Designing a nanobody against a Thermotoga alkylhydroperoxidase

The target is an alkylhydroperoxidase from an unclassified Thermotoga, possibly one domain of it: MGDFELWRKTFPEVSGAVMRMRNKSFSDGAIPAKYKVLMALLVSVMEKCKPCAQSYYRKALELGATDEEIKEVFEVAITMGACISETWAREVWKYGRNIENQGESCCK

The starting nanobody is: QVQLVESGGGLVQAGGSLRLSCAASGFIYRPIYSAWYRQAPGKEREWVAAITSRDGSTKYADSVKGRFTISRDNAKNTVYLQMNSLKPEDTAVYYCYVFSDGDYWGQGTQVTVSA

This is the structural model for those sequences.
Amino acid sequence: MGDFELWRKTFPEVSGAVMRMRNKSFSDGAIPAKYKVLMALLVSVMEKCKPCAQSYYRKALELGATDEEIKEVFEVAITMGACISETWAREVWKYGRNIENQGESCCK
Amino acid sequence: QVQLVESGGGLVQAGGSLRLSCAASGFIYRPIYSAWYRQAPGKEREWVAAITSRDGSTKYADSVKGRFTISRDNAKNTVYLQMNSLKPEDTAVYYCYVFSDGDYWGQGTQVTVSA
Repeated sequence: MGDFELWRKTFPEVSGAVMRMRNKSFSDGAIPAKYKVLMALLVSVMEKCKPCAQSYYRKALELGATDEEIKEVFEVAITMGACISETWAREVWKYGRNIENQGESCCK
Repeated sequence: QVQLVESGGGLVQAGGSLRLSCAASGFIYRPIYSAWYRQAPGKEREWVAAITSRDGSTKYADSVKGRFTISRDNAKNTVYLQMNSLKPEDTAVYYCYVFSDGDYWGQGTQVTVSA
């Protein structure tokens, strides 16, 4: 019995709920499934979940994502990482110097 | 517990045709996409074809393009792989894959193409 199958049998209520959420969230809707999976790839990179990233990379390609589309996902991830760090660094600088900044950041 | 069940494999002469079918043994949520993979002896499993639920768009590996056709019958919730102009190098165990509320794999069906 695989680890995931054992998990589902051990925690049937919560794992079942997650499975239902996964199906709803990744199904075609206002946003096509391809782009939802590309969003999941982005989140996987930002949260450093290796098995998630490997799975959603493969799924994106099988849903028709191009190499260029995947490269742009990585570009967004890198940009957001930089923006998140800058935003926090500005707050730490402000508090450490006791100087109020006007709150501008790269995310504007 | 729920598994995909492949059928339609067998022995066929080169140039011949086979149609593989894939259905779930129980309930699964509506597929987001379906795919076929294959694994030849001593080789790694390789992707063959995929079909999306949105519009039935298909994608094929270069090695089978023009010879294989993936399709889906939504009423029967069944995925098919029509394999034409078969070659000895198509000999492999063919696996069905479905992404829906999780990853579902079949046990595989043997396809053997004799020269």

The site is mostly helical, taking in target M19 to F26 and R58 to L63, with loop residues S27, D28 and G64 alongside. All structures and binding effects here are computed, and none is measured. Numbering is sequential along each chain, and residues are the nanobody's unless marked as the target's. Each mutant is made from and compared with the parent sequence, the best design so far.

Problem. Y29 in CDR1 packs against target R20 and N23. In CDR3, F99 lies against target R22, F26 and K59, and G102 grazes target R22. What do Y29H, F99G and G102L do together?

Solution. The mutant is predicted to bind worse and has no reliable pose. Losing the F99 ring plausibly empties a central packing site, although the other mutations may contribute.

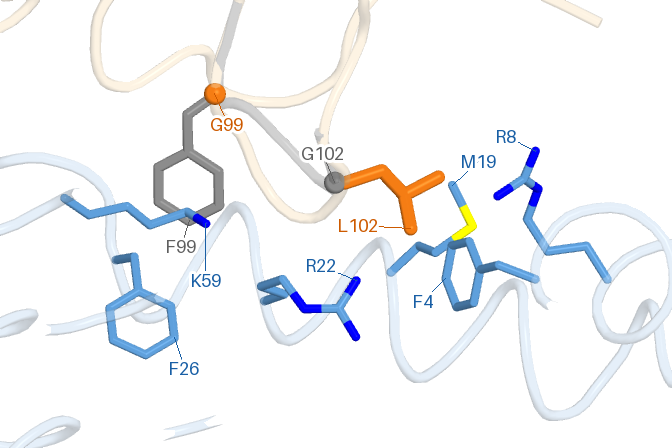
F99G and G102L are overlaid on the parent pose near target R22, F26 and K59, with old side chains gray, new ones orange and target residues blue. In every panel, a dashed line is a polar contact in that particular model; the discussion ignores those that don't recur across predictions.

Problem. I32 packs against target F26, R54 in CDR2 forms a salt bridge with target D28, and D101 touches target M19 and makes a backbone hydrogen bond to target R22. How does I32Y, R54Y, D101W fare?

Solution. Predicted binding is worse, and the placement is uncertain. The new aromatic rings may crowd the interface, but none can be blamed individually.

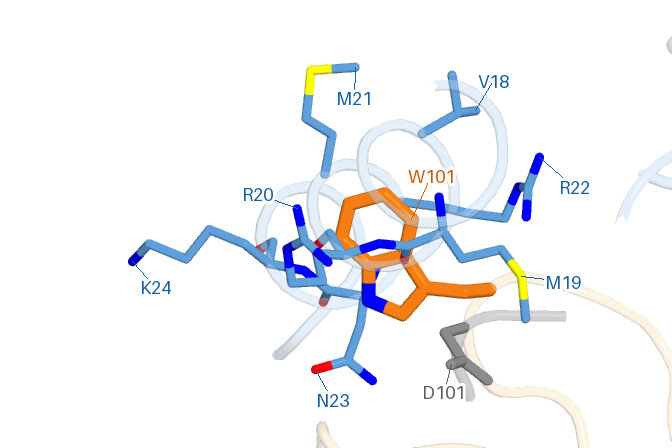
D101W is overlaid on the parent pose near target M19, R22 and N23.

Problem. Y29 rests on target R20 and N23, while Y104 in CDR3 just reaches target M19. What follows from Y29H with Y104W?

Solution. This mutant is predicted to bind better and becomes the parent sequence. H29 packs against target N23, W104 brushes target R8 as well as M19, and S100 gains a backbone hydrogen bond to target N23. The larger indole may help seat CDR3, though the credit belongs to the pair.

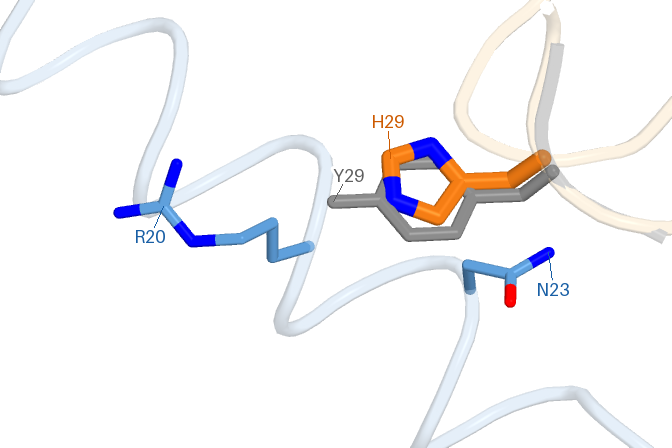
Y29H is shown with target R20 and N23.

Problem. The nanobody's K59, in CDR2, hydrogen-bonds to the backbone of target L61, and F99 sits against target R22, F26 and K59. What is the effect of K59R with F99L?

Solution. The pair is predicted to bind much worse, with no dependable pose. Both mutations look conservative, but leucine lacks the flat face that probably suits target F26 and the long side chains beside it. The bulkier arginine could also contribute.

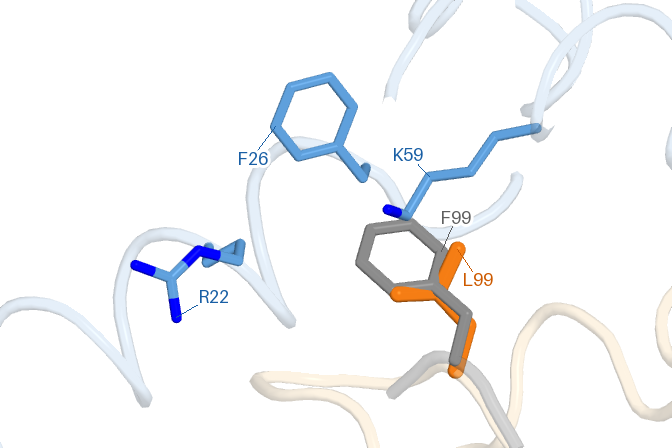
F99L is overlaid on the parent pose with target R22, F26 and K59.

Problem. P31 in CDR1 has no steady target contact, and Y97 in CDR3 lightly touches target K59 and E62. What do P31I and Y97F do?

Solution. Binding is predicted to be better, and both mutations are carried forward. I31 still has no steady contact, and F97 only grazes target E62. The nanobody's K59 gains a hydrogen bond to the backbone of target A65, while Q1 loses one to target E5. These contacts do not clearly explain the gain.

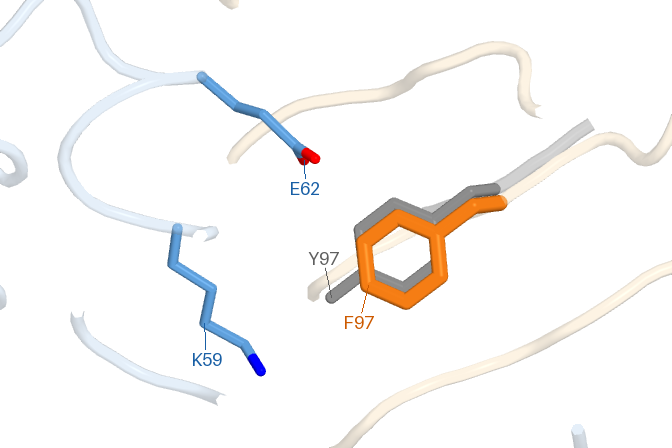
Y97F is shown with target K59 and E62.

Problem. K59 now hydrogen-bonds to the backbone of target L61 and A65, and D101 contacts target M19 and R22. How does K59L with D101Q compare?

Solution. It is predicted to bind worse. L59 trades hydrogen bonds for packing on target E62 and G64. Q101 keeps the aspartate's contacts, but neighbouring S100 loses its bond to target N23. Leucine may suit this polar edge poorly, or glutamine may disturb CDR3.

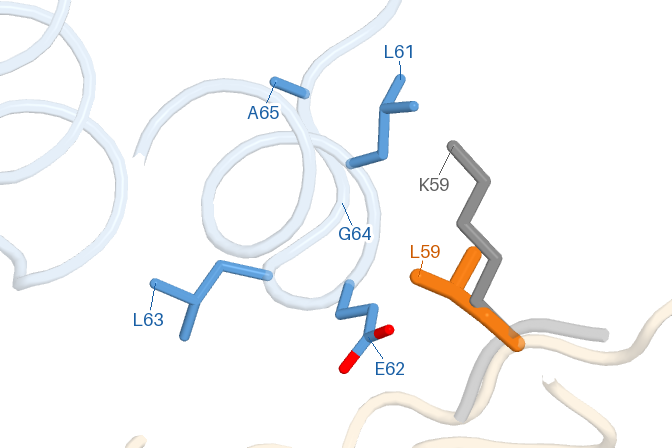
K59L is shown with target L61, E62, G64 and A65.

Problem. R30 makes a backbone hydrogen bond to target N23, and D103 forms a salt bridge with target K59. What happens with R30P and D103Q?

Solution. The prediction is for much worse binding, without a trustworthy pose. Proline restricts the backbone and has no amide hydrogen, while glutamine cannot form a salt bridge. Either could account for the loss.

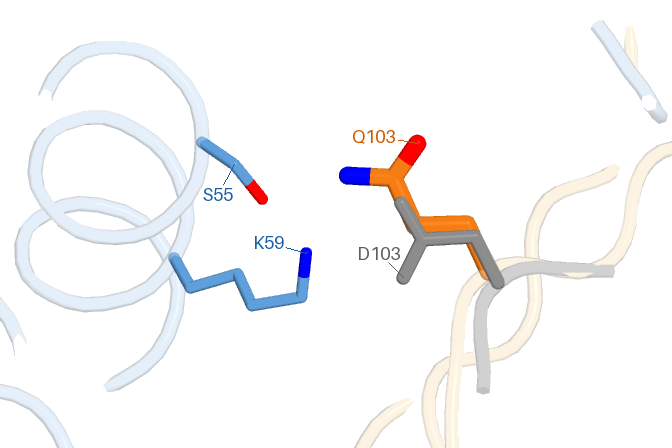
D103Q is overlaid on the parent pose with target S55 and K59.

Problem. K59 bonds to the backbone of target L61 and A65, and F99 packs on target R22, F26 and K59. What about K59V with F99A?

Solution. This mutant is predicted to bind far worse and finds no convincing placement. Glycine, leucine and alanine at 99 have all accompanied losses, suggesting that the ring matters, though it is never changed alone.

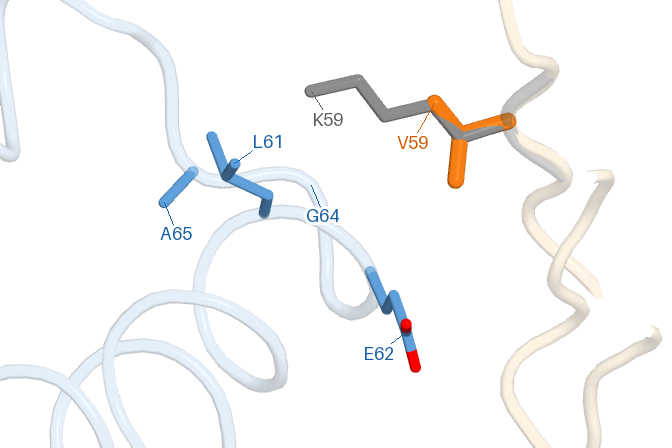
K59V is overlaid on the parent pose with target L61, E62, G64 and A65.

Problem. Y33 in CDR1 packs against target K59, E62 and L63 and hydrogen-bonds to that glutamate. The S100 backbone bonds to target N23. What do Y33S and S100I do?

Solution. Much worse binding is predicted, and the pose is unresolved. Serine probably cannot cover the helix or reach target E62 as tyrosine does, and branched isoleucine may strain CDR3.

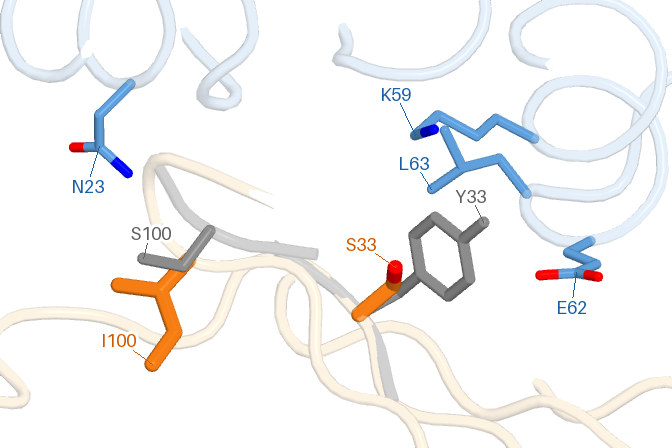
Y33S and S100I are overlaid on the parent pose with target N23, K59, E62 and L63.

Problem. In the current parent sequence, H29 packs on target R20 and N23, I32 on target F26 and S27, and D101 on target M19. How does H29S, I32Y, D101Q fare?

Solution. It is predicted to bind far worse, with no reliable pose. Serine offers less packing surface than a ring, and tyrosine may be too large beside target F26. Both I32Y and D101Q also appear in earlier losses, so the cause remains open.

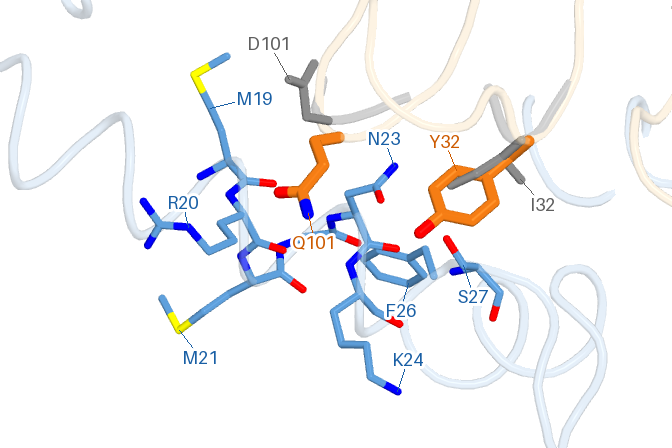
I32Y and D101Q are overlaid on the parent pose near target M19, R22, F26 and S27.

Problem. Y33 hydrogen-bonds to target E62, D101 contacts target M19 and R22, and G102 skims target R22. What results from Y33F, D101Y and G102A?

Solution. Predicted binding is much worse, and no placement is secure. Phenylalanine keeps the ring but lacks the hydroxyl that can bond to target E62. The CDR3 mutations also remove a charge and a flexible glycine, so the hydroxyl's role is only inferred.

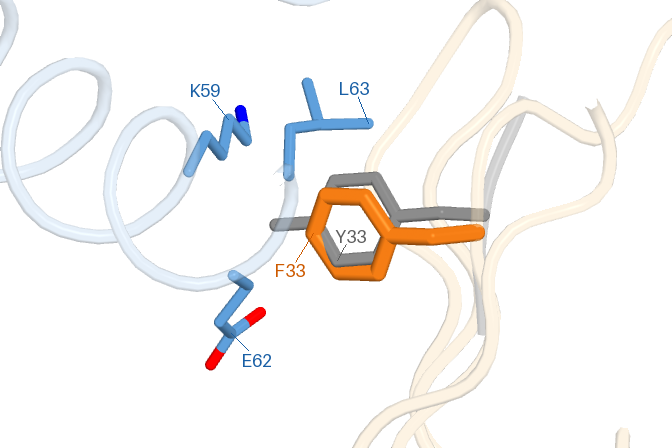
Y33F is shown with target K59, E62 and L63.

Problem. In CDR2, T52 packs on target L63, R54 now packs on target D28, and K59 bonds to the backbone of target L61 and A65. What do T52P, R54G and K59Q do?

Solution. The mutant is predicted to bind better and becomes the parent sequence. P52 and G54 only brush target L63 and D28, respectively, and Q59 packs on target G64 without the lysine's hydrogen bonds. Lighter contacts do not explain a gain. Proline and glycine might favor a suitable loop shape, and the lysine's bonds appear dispensable in this combination.

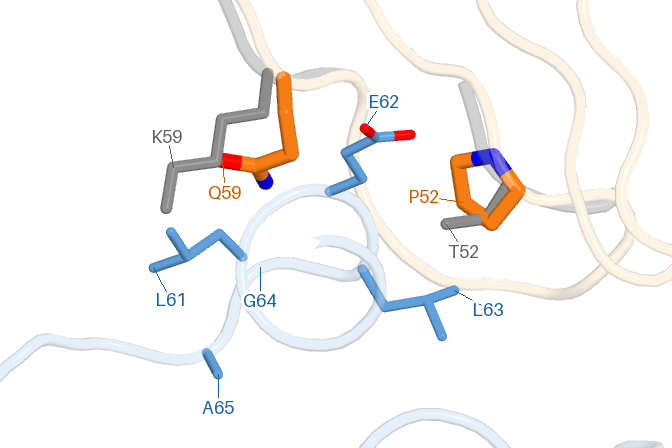
K59Q and T52P are shown with target L61, L63, G64 and A65.

Problem. A50 in CDR2 packs against target E62, and G102 lies at the edge of target R22. What is the effect of A50P with G102E?

Solution. The pair is predicted to bind far worse. E102 gains a salt bridge with target R8 and P50 still touches target E62, but Q59 loses its packing on target G64. Proline may distort the strand leading into CDR2, or CDR3 may need its glycine. A new salt bridge does not guarantee a gain.

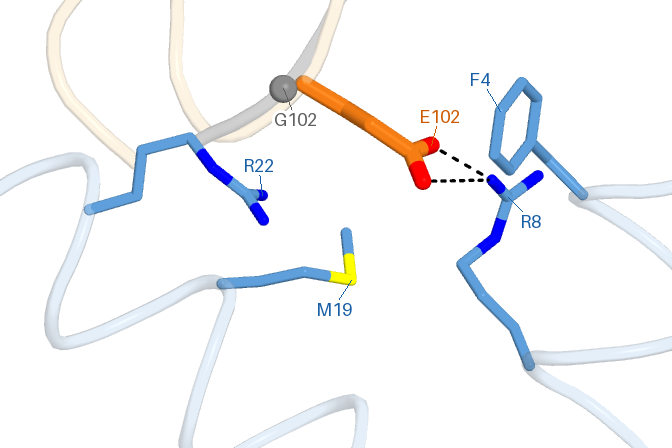
G102E is shown with target F4, R8, M19 and R22.

Problem. Besides its backbone bond to target N23, R30 now packs on target S27 and hydrogen-bonds to the backbone of target D28. D101 contacts target M19 and R22. How does R30N with D101Q compare?

Solution. It is predicted to bind worse. N30 keeps only the bond to target N23, probably being too short to reach the loop. Q101 retains its contacts, but S100 again loses its hydrogen bond, hinting that aspartate at 101 helps position CDR3.

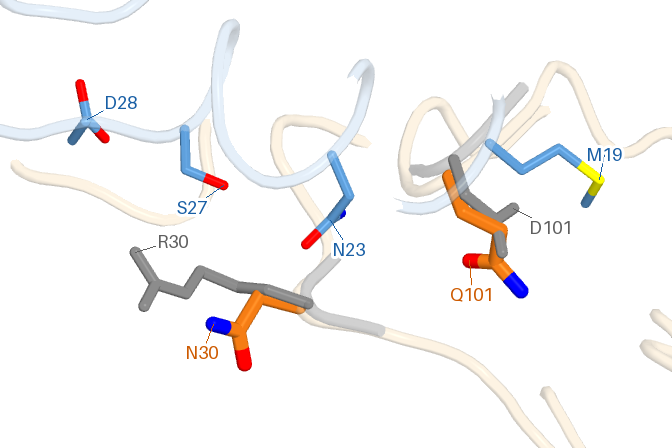
D101Q and R30N are shown with target M19, N23, S27 and D28.

Problem. I32 packs on target F26 and S27, G54 grazes target D28, and D101 bonds through its backbone to target R22. What follows from I32R, G54T and D101P?

Solution. Far worse binding is predicted, with no credible pose. Arginine puts a charge against target F26, and proline constrains the backbone at a hydrogen-bonding position. Both are plausible causes, and T54 cannot be judged separately.

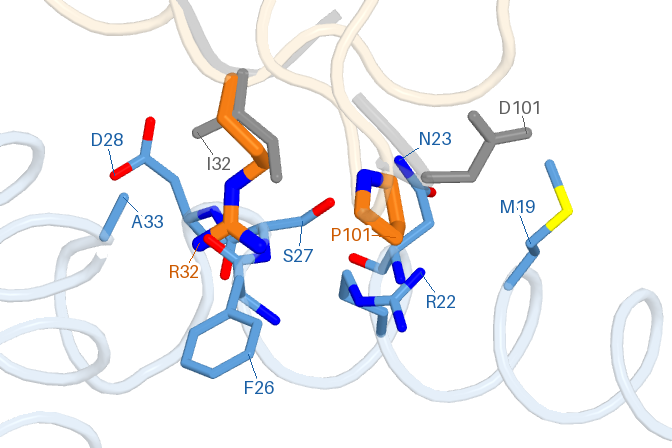
D101P and I32R are overlaid on the parent pose near target M19, R22, F26 and S27.

Problem. R30 contacts target N23, S27 and D28, A35 in CDR1 just touches target E62, and G102 grazes target R22. What do R30K, A35I and G102Y do?

Solution. This mutant is predicted to bind much worse. K30 keeps only the backbone bond to target N23, so positive charge alone seems insufficient there. I35 packs on target E62 and Y102 on target F4, but framework Y37 loses its hydrogen bond to target R58 and its packing on target R58 and E62. The larger isoleucine may displace that helix from Y37.

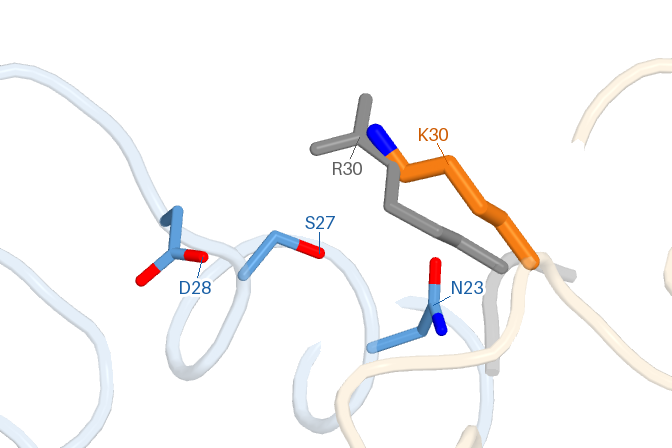
R30K is shown with target N23, S27 and D28.

The best design overall carries Y29H, P31I, T52P, R54G, K59Q, Y97F and Y104W. It is predicted to bind far better than the start, with moderate confidence in the modelled interface.

Its sequence is: QVQLVESGGGLVQAGGSLRLSCAASGFIHRIIYSAWYRQAPGKEREWVAAIPSGDGSTQYADSVKGRFTISRDNAKNTVYLQMNSLKPEDTAVYYCFVFSDGDWWGQGTQVTVSA

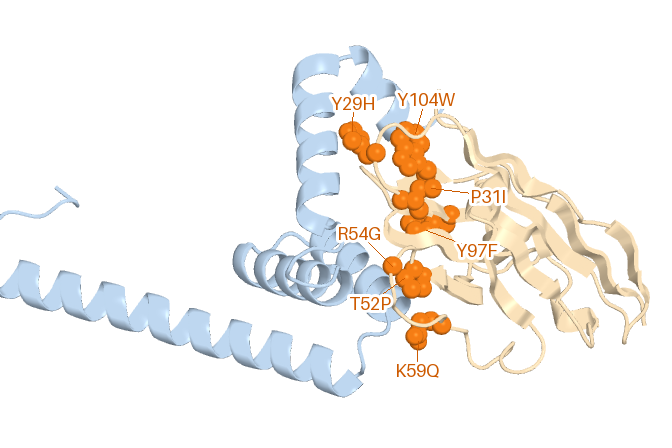
The final complex shows the target in pale blue, the nanobody in pale orange and side chains that differ from the start as orange spheres.

Because mutations always come in groups, preferences at single positions are inferences. The predictions favor an aromatic F99 and a compact, hydrophobic I32 against target F26. They favor tyrosines at 33 and 37 that both pack on and hydrogen-bond to target E62, with framework W47 and a small A50 alongside. D103 supplies a negative charge for target R58 and K59, and the long R30 reaches target S27 and D28. The backbones of R30, S100 and D101 hold target N23 and R22, flanked by the rings of H29 on target R20 and W104 on target R8 and M19.

The predicted gains come from the margins of this core, including CDR2, where neutral Q59 lies against target G64. The predictions argue against shrinking F99, removing the Y33 hydroxyl, replacing D101 or D103, adding bulk at 32, 35 or 102, and placing proline at 30, 50 or 101.